Mutations in a minibinder against an Ignavibacteria sorting domain protein

Target sequence: MTFPEDPLVDVKDDISSEYDYFLFQNYPNPFNPITTIKYSIKHSGFVSLKVFDILGREIASLVSDVQPEGNHSYIFDGQNLTSGVYFISLTVEGIVISSKMIVAK

Starting binder sequence: MSEEDKKRKKFMMRMLKETLDALAEIYKAKGMSDEELKEFKKQFKEVSDLLKDENPDFDKIAEKVEEVIKKYEKKVN

Folding the sequences together gives this model.
């Protein structure tokens, strides 16, 4: 898995660097039907973790609240999803980080 | 086609290509024959190519893709 775009932002002072936040490759990947999504945040803040389908539609909102700094994990159940590639989006402090996951029934 | 539809088309084309590549590898590893794998890819591409129409029906194309996937998934499960 790779990030969908180059994560580097042209930030000269690096105070709001997206490197403070990570969205890790889900494991297992491919998965059927359970996978674990892990992310890391350096500063406490509101976290939005969402899953999108091939149309770009939001199909799940996994996390939507204030989270403390540190490492987090979420157990995702894809039992009702069709096999294919899906898009995970982590939003924290206005920074969006994305990854892809593969459902394989 | 609106600007939003153009973005959706690009996104869906990318996601479908990645889905085909991933599932073809998985089905081959599960023992799908080369002949059946070729037919799976052909049927999948026939549906995904509908995105090239002037006014693609994105929801309908997604439904047809799901049908192709379910058809061949049964053959390896």
């Amino acid at each position: 898995m790779t990030f969908p775009e180059d994560p580097l932002v042209d930030v000269k002072d690096d105070i709001s660097s997206e490197y403070d936040y990570f969205l890790f490759q889900n494991y297992p990947n491919p998965f059927n039907p359970i996978t674990t999504i892990k992310y890391s945040i350096k500063h406490s803040g509101f976290v939005s973790l969402k899953v999108f389908d091939i149309l770009g539609r939001e199909i799940a909102s996994l996390v939507s609240d204030v989270q403390p700094e540190g490492n987090h994990s979420y157990i995702f159940d894809g039992q009702n999803l069709t096999s294919g590639v899906y898009f995970i989006s982590l939003t924290v402090e206005g920074i969006v980080i994305s990854s892809k996951m593969i459902v394989a029934k | 086609m609106s600007e939003e539809d153009k973005k959706r088309k690009k996104f869906m084309m990318r996601m479908l290509k990645e889905t085909l590549d991933a599932l073809a590898e998985i089905y081959k590893a599960k023992g799908m024959s080369d002949e059946e794998l070729k037919e799976f890819k052909k049927q999948f591409k026939e549906v995904s190519d509908l995105l090239k129409d002037e006014n693609p029906d994105f929801d309908k194309i997604a439904e047809k893709v799901e049908e192709v996937i379910k058809k061949y998934e049964k053959k390896v499960n």

The target was a secretion system C-terminal sorting domain-containing protein from Ignavibacteria, and the binder had 77 residues. All structures and binding effects described here were computed, and none was measured.

The site included the target's loop from Asp53 to Arg57, the stretch from Thr82 to Phe87, and the end of the chain from Lys100 to Lys105. The binder faced it with helices 1 and 3. Each round made one mutation in the baseline, the best design up to that point.

Round 1 put tyrosine in place of Thr19, and binding was predicted to be severely impaired. Threonine, in helix 1, had rested against the target's Gly84 and hydrogen bonded to the Val85 backbone. The mutant could not be placed reliably on the target, perhaps because the long phenol side chain did not fit so close to the strand.

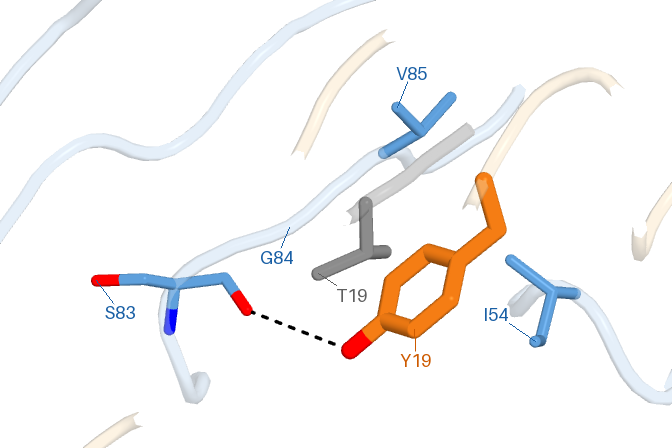
Tyrosine in place of Thr19 near the target's Gly84 and Val85, with the old side chain gray, the new one orange and target residues blue. Each close-up shows one of several predicted models, with close polar atoms joined by dashes; the text goes by what most predictions agree on, which may be fewer bonds.

Round 2, alanine in place of Leu16, was computed to be unfavorable for binding. Both side chains only grazed the target's Ile54, so the contacts did not explain the loss. Leucine may have helped support helix 1 within the binder.

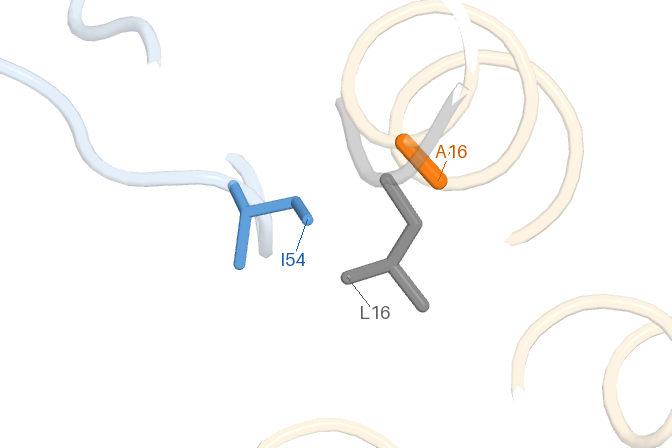
Alanine in place of Leu16, with the target's Ile54.

For round 3, histidine in place of Leu23, the prediction was much worse binding. This helix 1 leucine had only brushed the target's Ser83 and Val103, yet the mutant gave no dependable model of the complex. A polar ring may have been hard to accommodate in a spot suited to an aliphatic side chain.

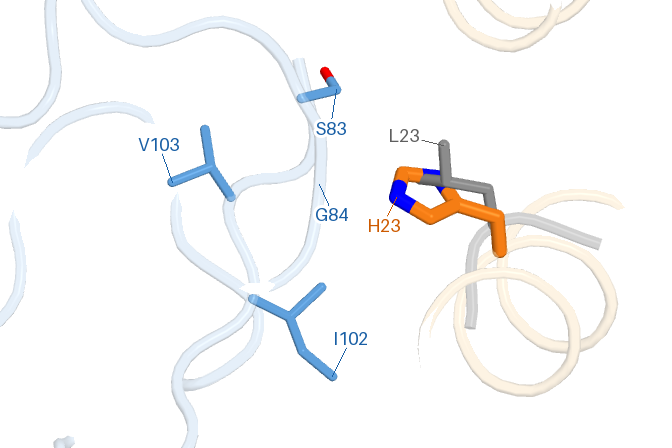
Histidine in place of Leu23, with the target's Ser83, Gly84, Ile102 and Val103.

In round 4, threonine in place of Glu18 appeared to leave the modelled affinity lower. Threonine still touched the target's Val85 and Lys100 from helix 1, but could not form glutamate's salt bridge with the lysine. That loss was a likely cause, though contacts with the target's Thr82, Gly84 and Ala104 also lapsed elsewhere.

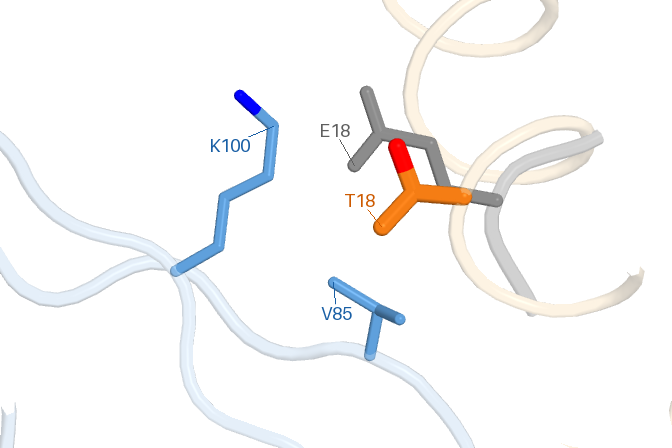
Threonine in place of Glu18, with the target's Val85 and Lys100.

Predicted affinity after round 5, glutamate in place of Ile69, turned out far lower. Isoleucine had packed from helix 3 against the target's Thr82, whereas glutamate hardly reached Thr82 or Ser83. Helix 1 also lost contacts with the target's Ile54, Gly84 and Tyr86, suggesting that replacing this hydrophobic side chain unsettled the wider interface.

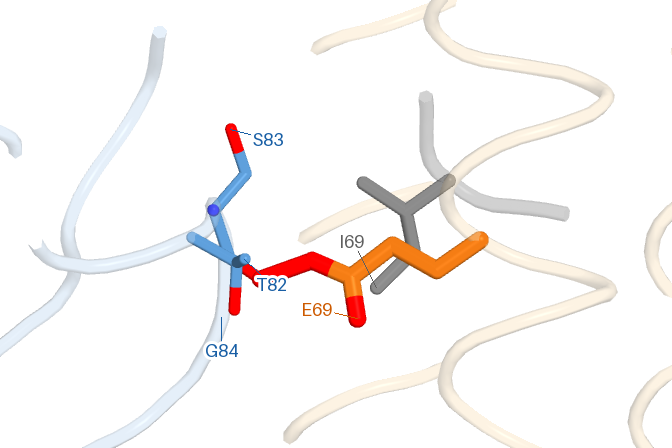
Glutamate in place of Ile69, with the target's Thr82, Ser83 and Gly84.

With glutamine in place of Glu73 in round 6, engagement with the target was expected to weaken. This helix 3 position kept its hydrogen bond to the target's Ser83 and still lay against Lys105, but lost the bond to that lysine's backbone. Helix 1 contacts with the target's Gly84 and Tyr86 went too. The side chains are similar in shape, so the carboxylate itself seemed to matter.

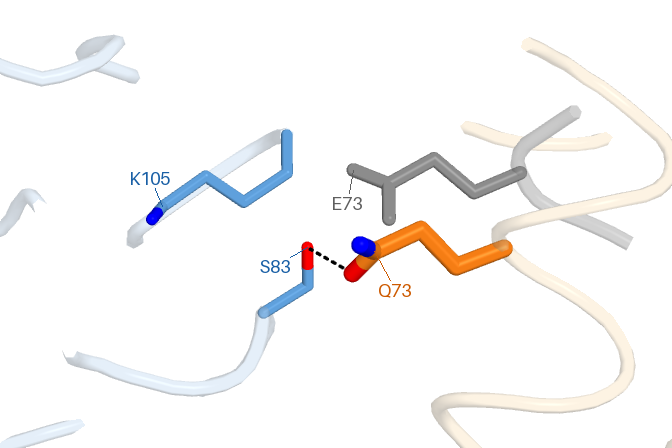
Glutamine in place of Glu73, with the target's Ser83 and Lys105.

Round 7, serine in place of Thr19, came out unfavorable in the prediction. Serine preserved the hydrogen bond to the target's Val85 backbone but no longer packed against Gly84. Threonine's extra methyl group probably helped fill the space over the glycine.

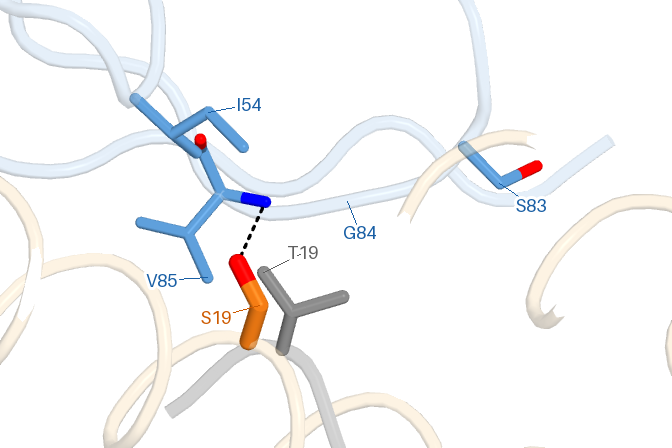
Serine in place of Thr19, with the target's Ile54, Ser83, Gly84 and Val85.

The computed call on round 8, glutamine in place of Phe11, was worse binding. From helix 1, phenylalanine had covered the target's Ile54, Leu55, Gly56 and Phe87. Glutamine made no lasting contact, and the binder's Met12 slipped off the target's Ile54. A flexible amide was evidently a poor match for this nonpolar patch.

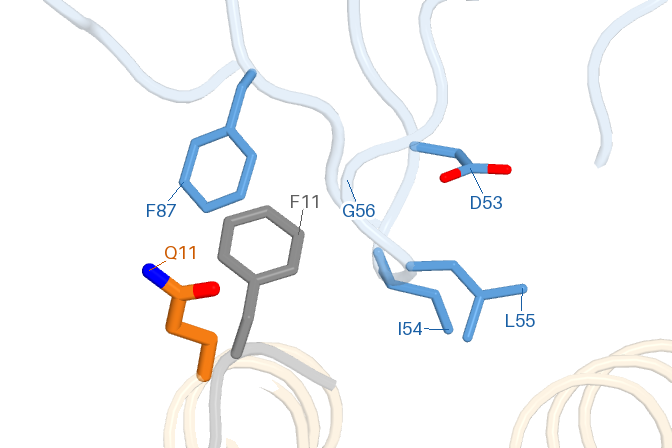
Glutamine in place of Phe11, with the target's Asp53 to Gly56 and Phe87.

Histidine in place of Thr19, in round 9, seemed to leave predicted affinity about where it was. It retained both the hydrogen bond to the target's Val85 backbone and the Gly84 contact, and added packing on Ile54 and Val85. The position could therefore take a ring, and appeared to need packing and a backbone bond together, within a size limit that tyrosine exceeded. The starting design remained the baseline.

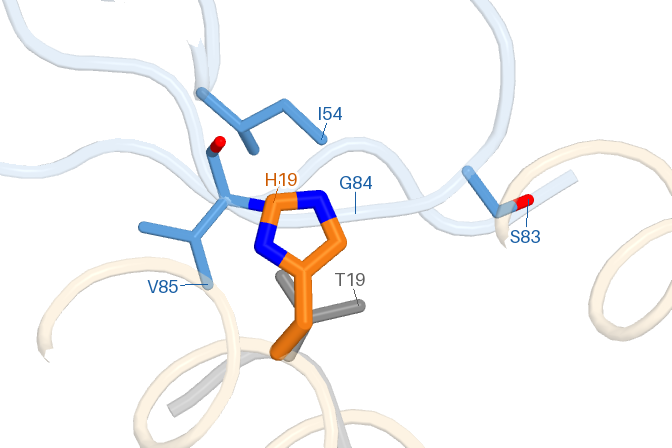
Histidine in place of Thr19, with the target's Ile54, Ser83, Gly84 and Val85.

Modelled affinity following round 10, tryptophan in place of Phe11, turned out higher. Tryptophan covered the same patch, extended to the target's Phe3 and Pro4, and hydrogen bonded to the backbone of Asp53 and Ile54. Indole offers a broader face and an NH donor, which plausibly outweighed the lost contact between the binder's Met12 and the target's Ile54. This mutant became the baseline.

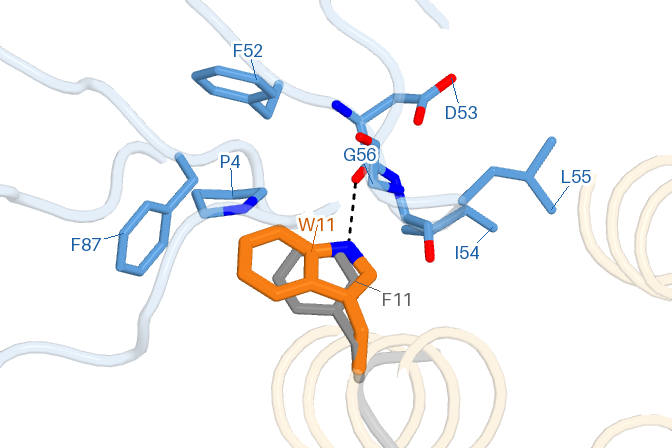
Tryptophan in place of Phe11, with the target's Pro4, Phe52 to Gly56 and Phe87.

When the binder took on tyrosine in place of Ile69 in round 11, its predicted engagement was badly impaired. In the new baseline, isoleucine had sat against the target's Thr82 and Ser83. The mutant had no convincing bound arrangement, possibly because a large flat ring could not occupy the space of a compact branched side chain.

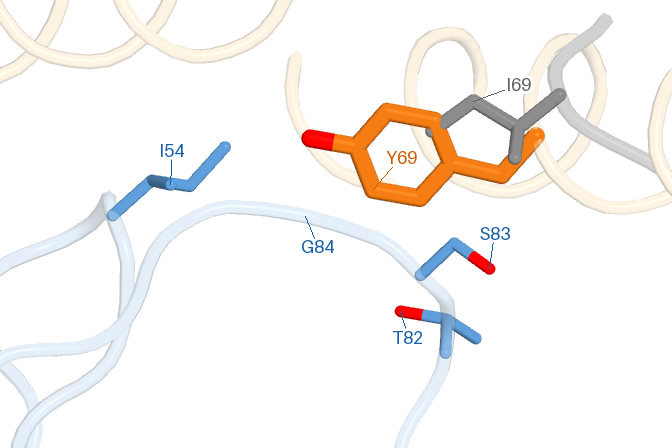
Tyrosine in place of Ile69, with the target's Ile54, Thr82, Ser83 and Gly84.

Round 12, phenylalanine in place of Met15, was modelled as strongly unfavorable. The ring kept methionine's contacts with the target's Ile54 and Val85 and traded Tyr86 for Phe87. The binder's Leu16 gained contact with the target's Ile54, but Trp11, a helical turn from the mutation, lost both its bond to the target's Asp53 backbone and its Leu55 contact. The rigid ring may have crowded the tryptophan where flexible methionine had made room.

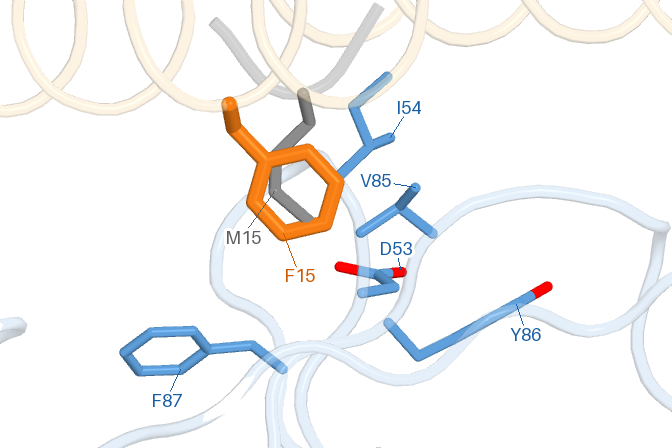
Phenylalanine in place of Met15, with the target's Asp53, Ile54 and Val85 to Phe87.

For phenylalanine in place of Met12, round 13, the predicted verdict was worse. Methionine had touched the target's Leu55, and phenylalanine reached Ile54 as well, as did the binder's Leu16. However, the neighboring Trp11 again lost its bond to the target's Asp53 backbone. The extra packing apparently did not make up for disturbing it.

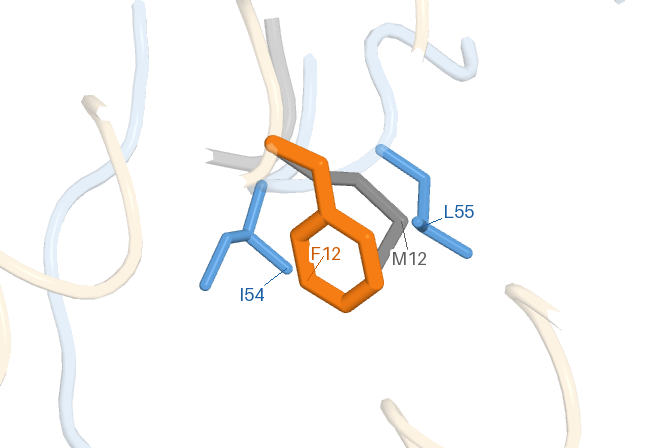
Phenylalanine in place of Met12, with the target's Ile54 and Leu55.

In round 14, serine in place of Ile69 appeared to leave computed affinity much lower. Where isoleucine had met the target's Thr82 and Ser83, the mutant could not be positioned with any certainty. Charged, aromatic and small polar replacements had now all fared poorly, suggesting a need for isoleucine's aliphatic bulk, perhaps partly to brace the binder's own helices.

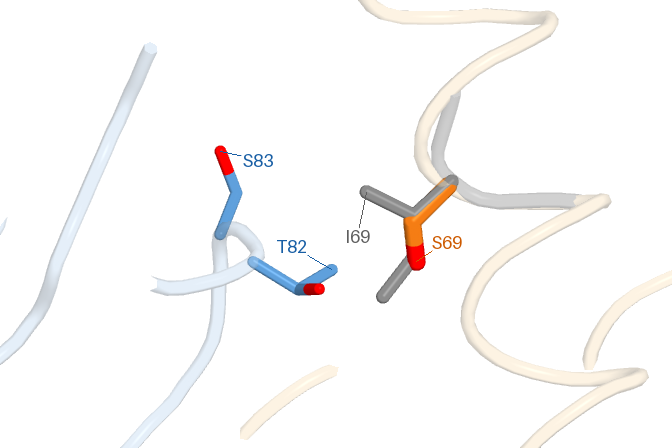
Serine in place of Ile69, with the variant laid onto the earlier design's pose beside the target's Thr82 and Ser83.

Predicted affinity after round 15, valine in place of Ile26, was higher. The shorter side chain still met the target's Ala104 from helix 1 but gave up Pro30. The contacts did not account for the gain, although a smaller residue may have let the helix sit more comfortably. Val26 joined Trp11 in the baseline.

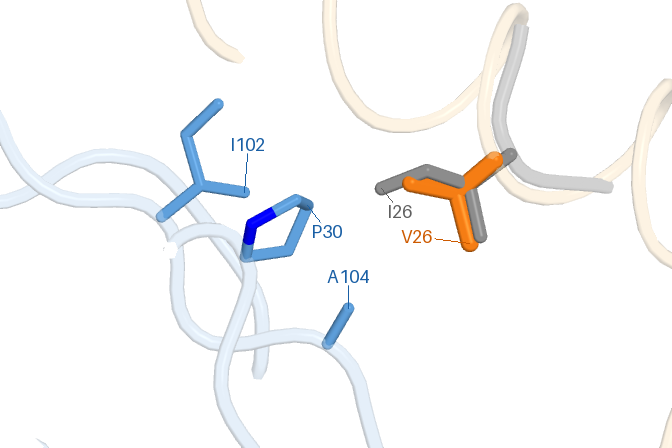
Valine in place of Ile26, with the target's Pro30, Ile102 and Ala104.

With methionine in place of Arg8 in round 16, binding was expected to suffer greatly. Arginine, early in helix 1, had only skimmed the target's Leu55, while methionine packed against both Leu55 and Phe3. Elsewhere, the binder's Trp11 lost the target's Phe52, and Ile69 lost the target's Thr82. A shifted pose or the missing positive charge may have been responsible, but the size of the drop was unexplained.

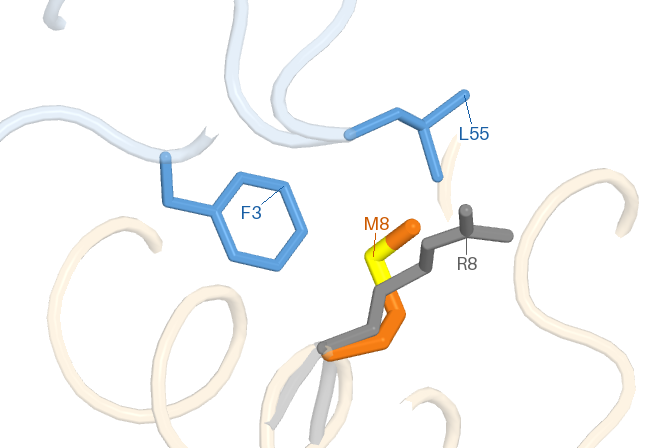
Methionine in place of Arg8, with the old binder laid onto the new pose beside the target's Phe3 and Leu55.

Round 17, proline in place of Glu66, was predicted to be unfavorable. Proline stayed against the target's Thr82 but could not keep glutamate's hydrogen bond to it. The binder's Leu23 and Ala62 gained contacts with the target's Ala104 and Ile54, respectively, while Trp11 and Ile69 lost the target's Phe52 and Thr82. Proline lacks a backbone NH and may have distorted helix 3.

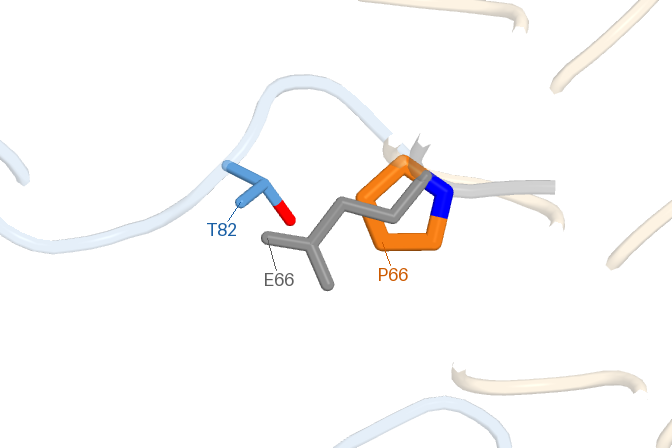
Proline in place of Glu66, with the old binder laid onto the new pose beside the target's Thr82.

The computed call on round 18, tyrosine in place of Arg14, was better binding. Arginine had made no persistent contact from helix 1, whereas tyrosine lay against the target's Lys100 and hydrogen bonded to it. The binder's Glu18 also regained contact with the target's Val85. An uncharged ring with a hydroxyl probably suited the lysine better than another positive charge, and the mutation was kept.

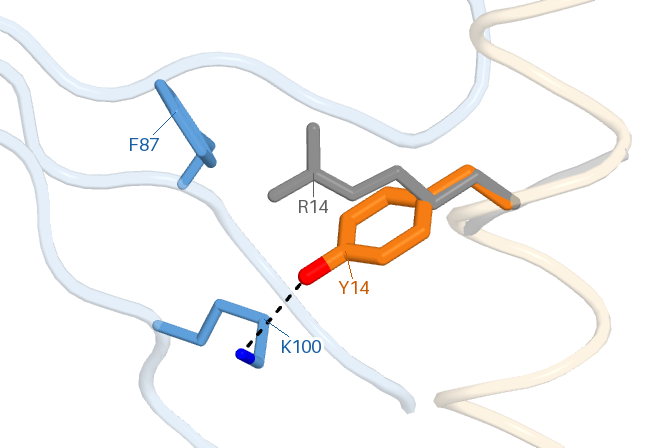
Tyrosine in place of Arg14, with the target's Phe87 and Lys100.

The best design overall carried Trp11, Tyr14 and Val26. It was predicted to bind far better than the starting design, and its interface was modelled with confidence.

Final binder sequence: MSEEDKKRKKWMMYMLKETLDALAEVYKAKGMSDEELKEFKKQFKEVSDLLKDENPDFDKIAEKVEEVIKKYEKKVN

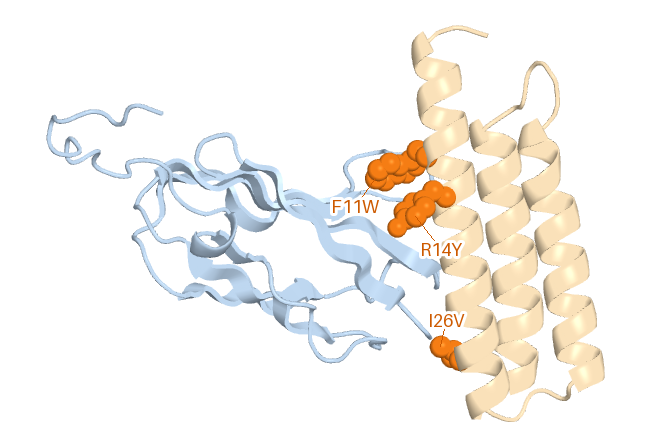
The whole final complex, with the target pale blue, the binder pale orange and side chains that differ from the start as orange spheres.

The predictions favored a large aromatic at binder position 11, preferably tryptophan, covering the target's Ile54 to Gly56 and Phe87 while bonding to the loop backbone. Beside it, they preferred flexible methionines at binder positions 12 and 15. The target's Lys100 was best served by tyrosine at 14 and glutamate at 18. Binder position 19 needed to both cover the target's Gly84 and bond to the Val85 backbone, as threonine and histidine did.

The models also favored aliphatic binder residues at 16, 23, 26 and 69, with valine preferred at 26 and isoleucine especially hard to replace at 69. Glutamate suited 73, against the target's Ser83 and Lys105. They argued against phenylalanine beside Trp11, tyrosine or serine at 19, proline at 66, and swapping Arg8 for methionine. Added hydrophobic contact did not help predicted binding when it came at the expense of the tryptophan's interactions.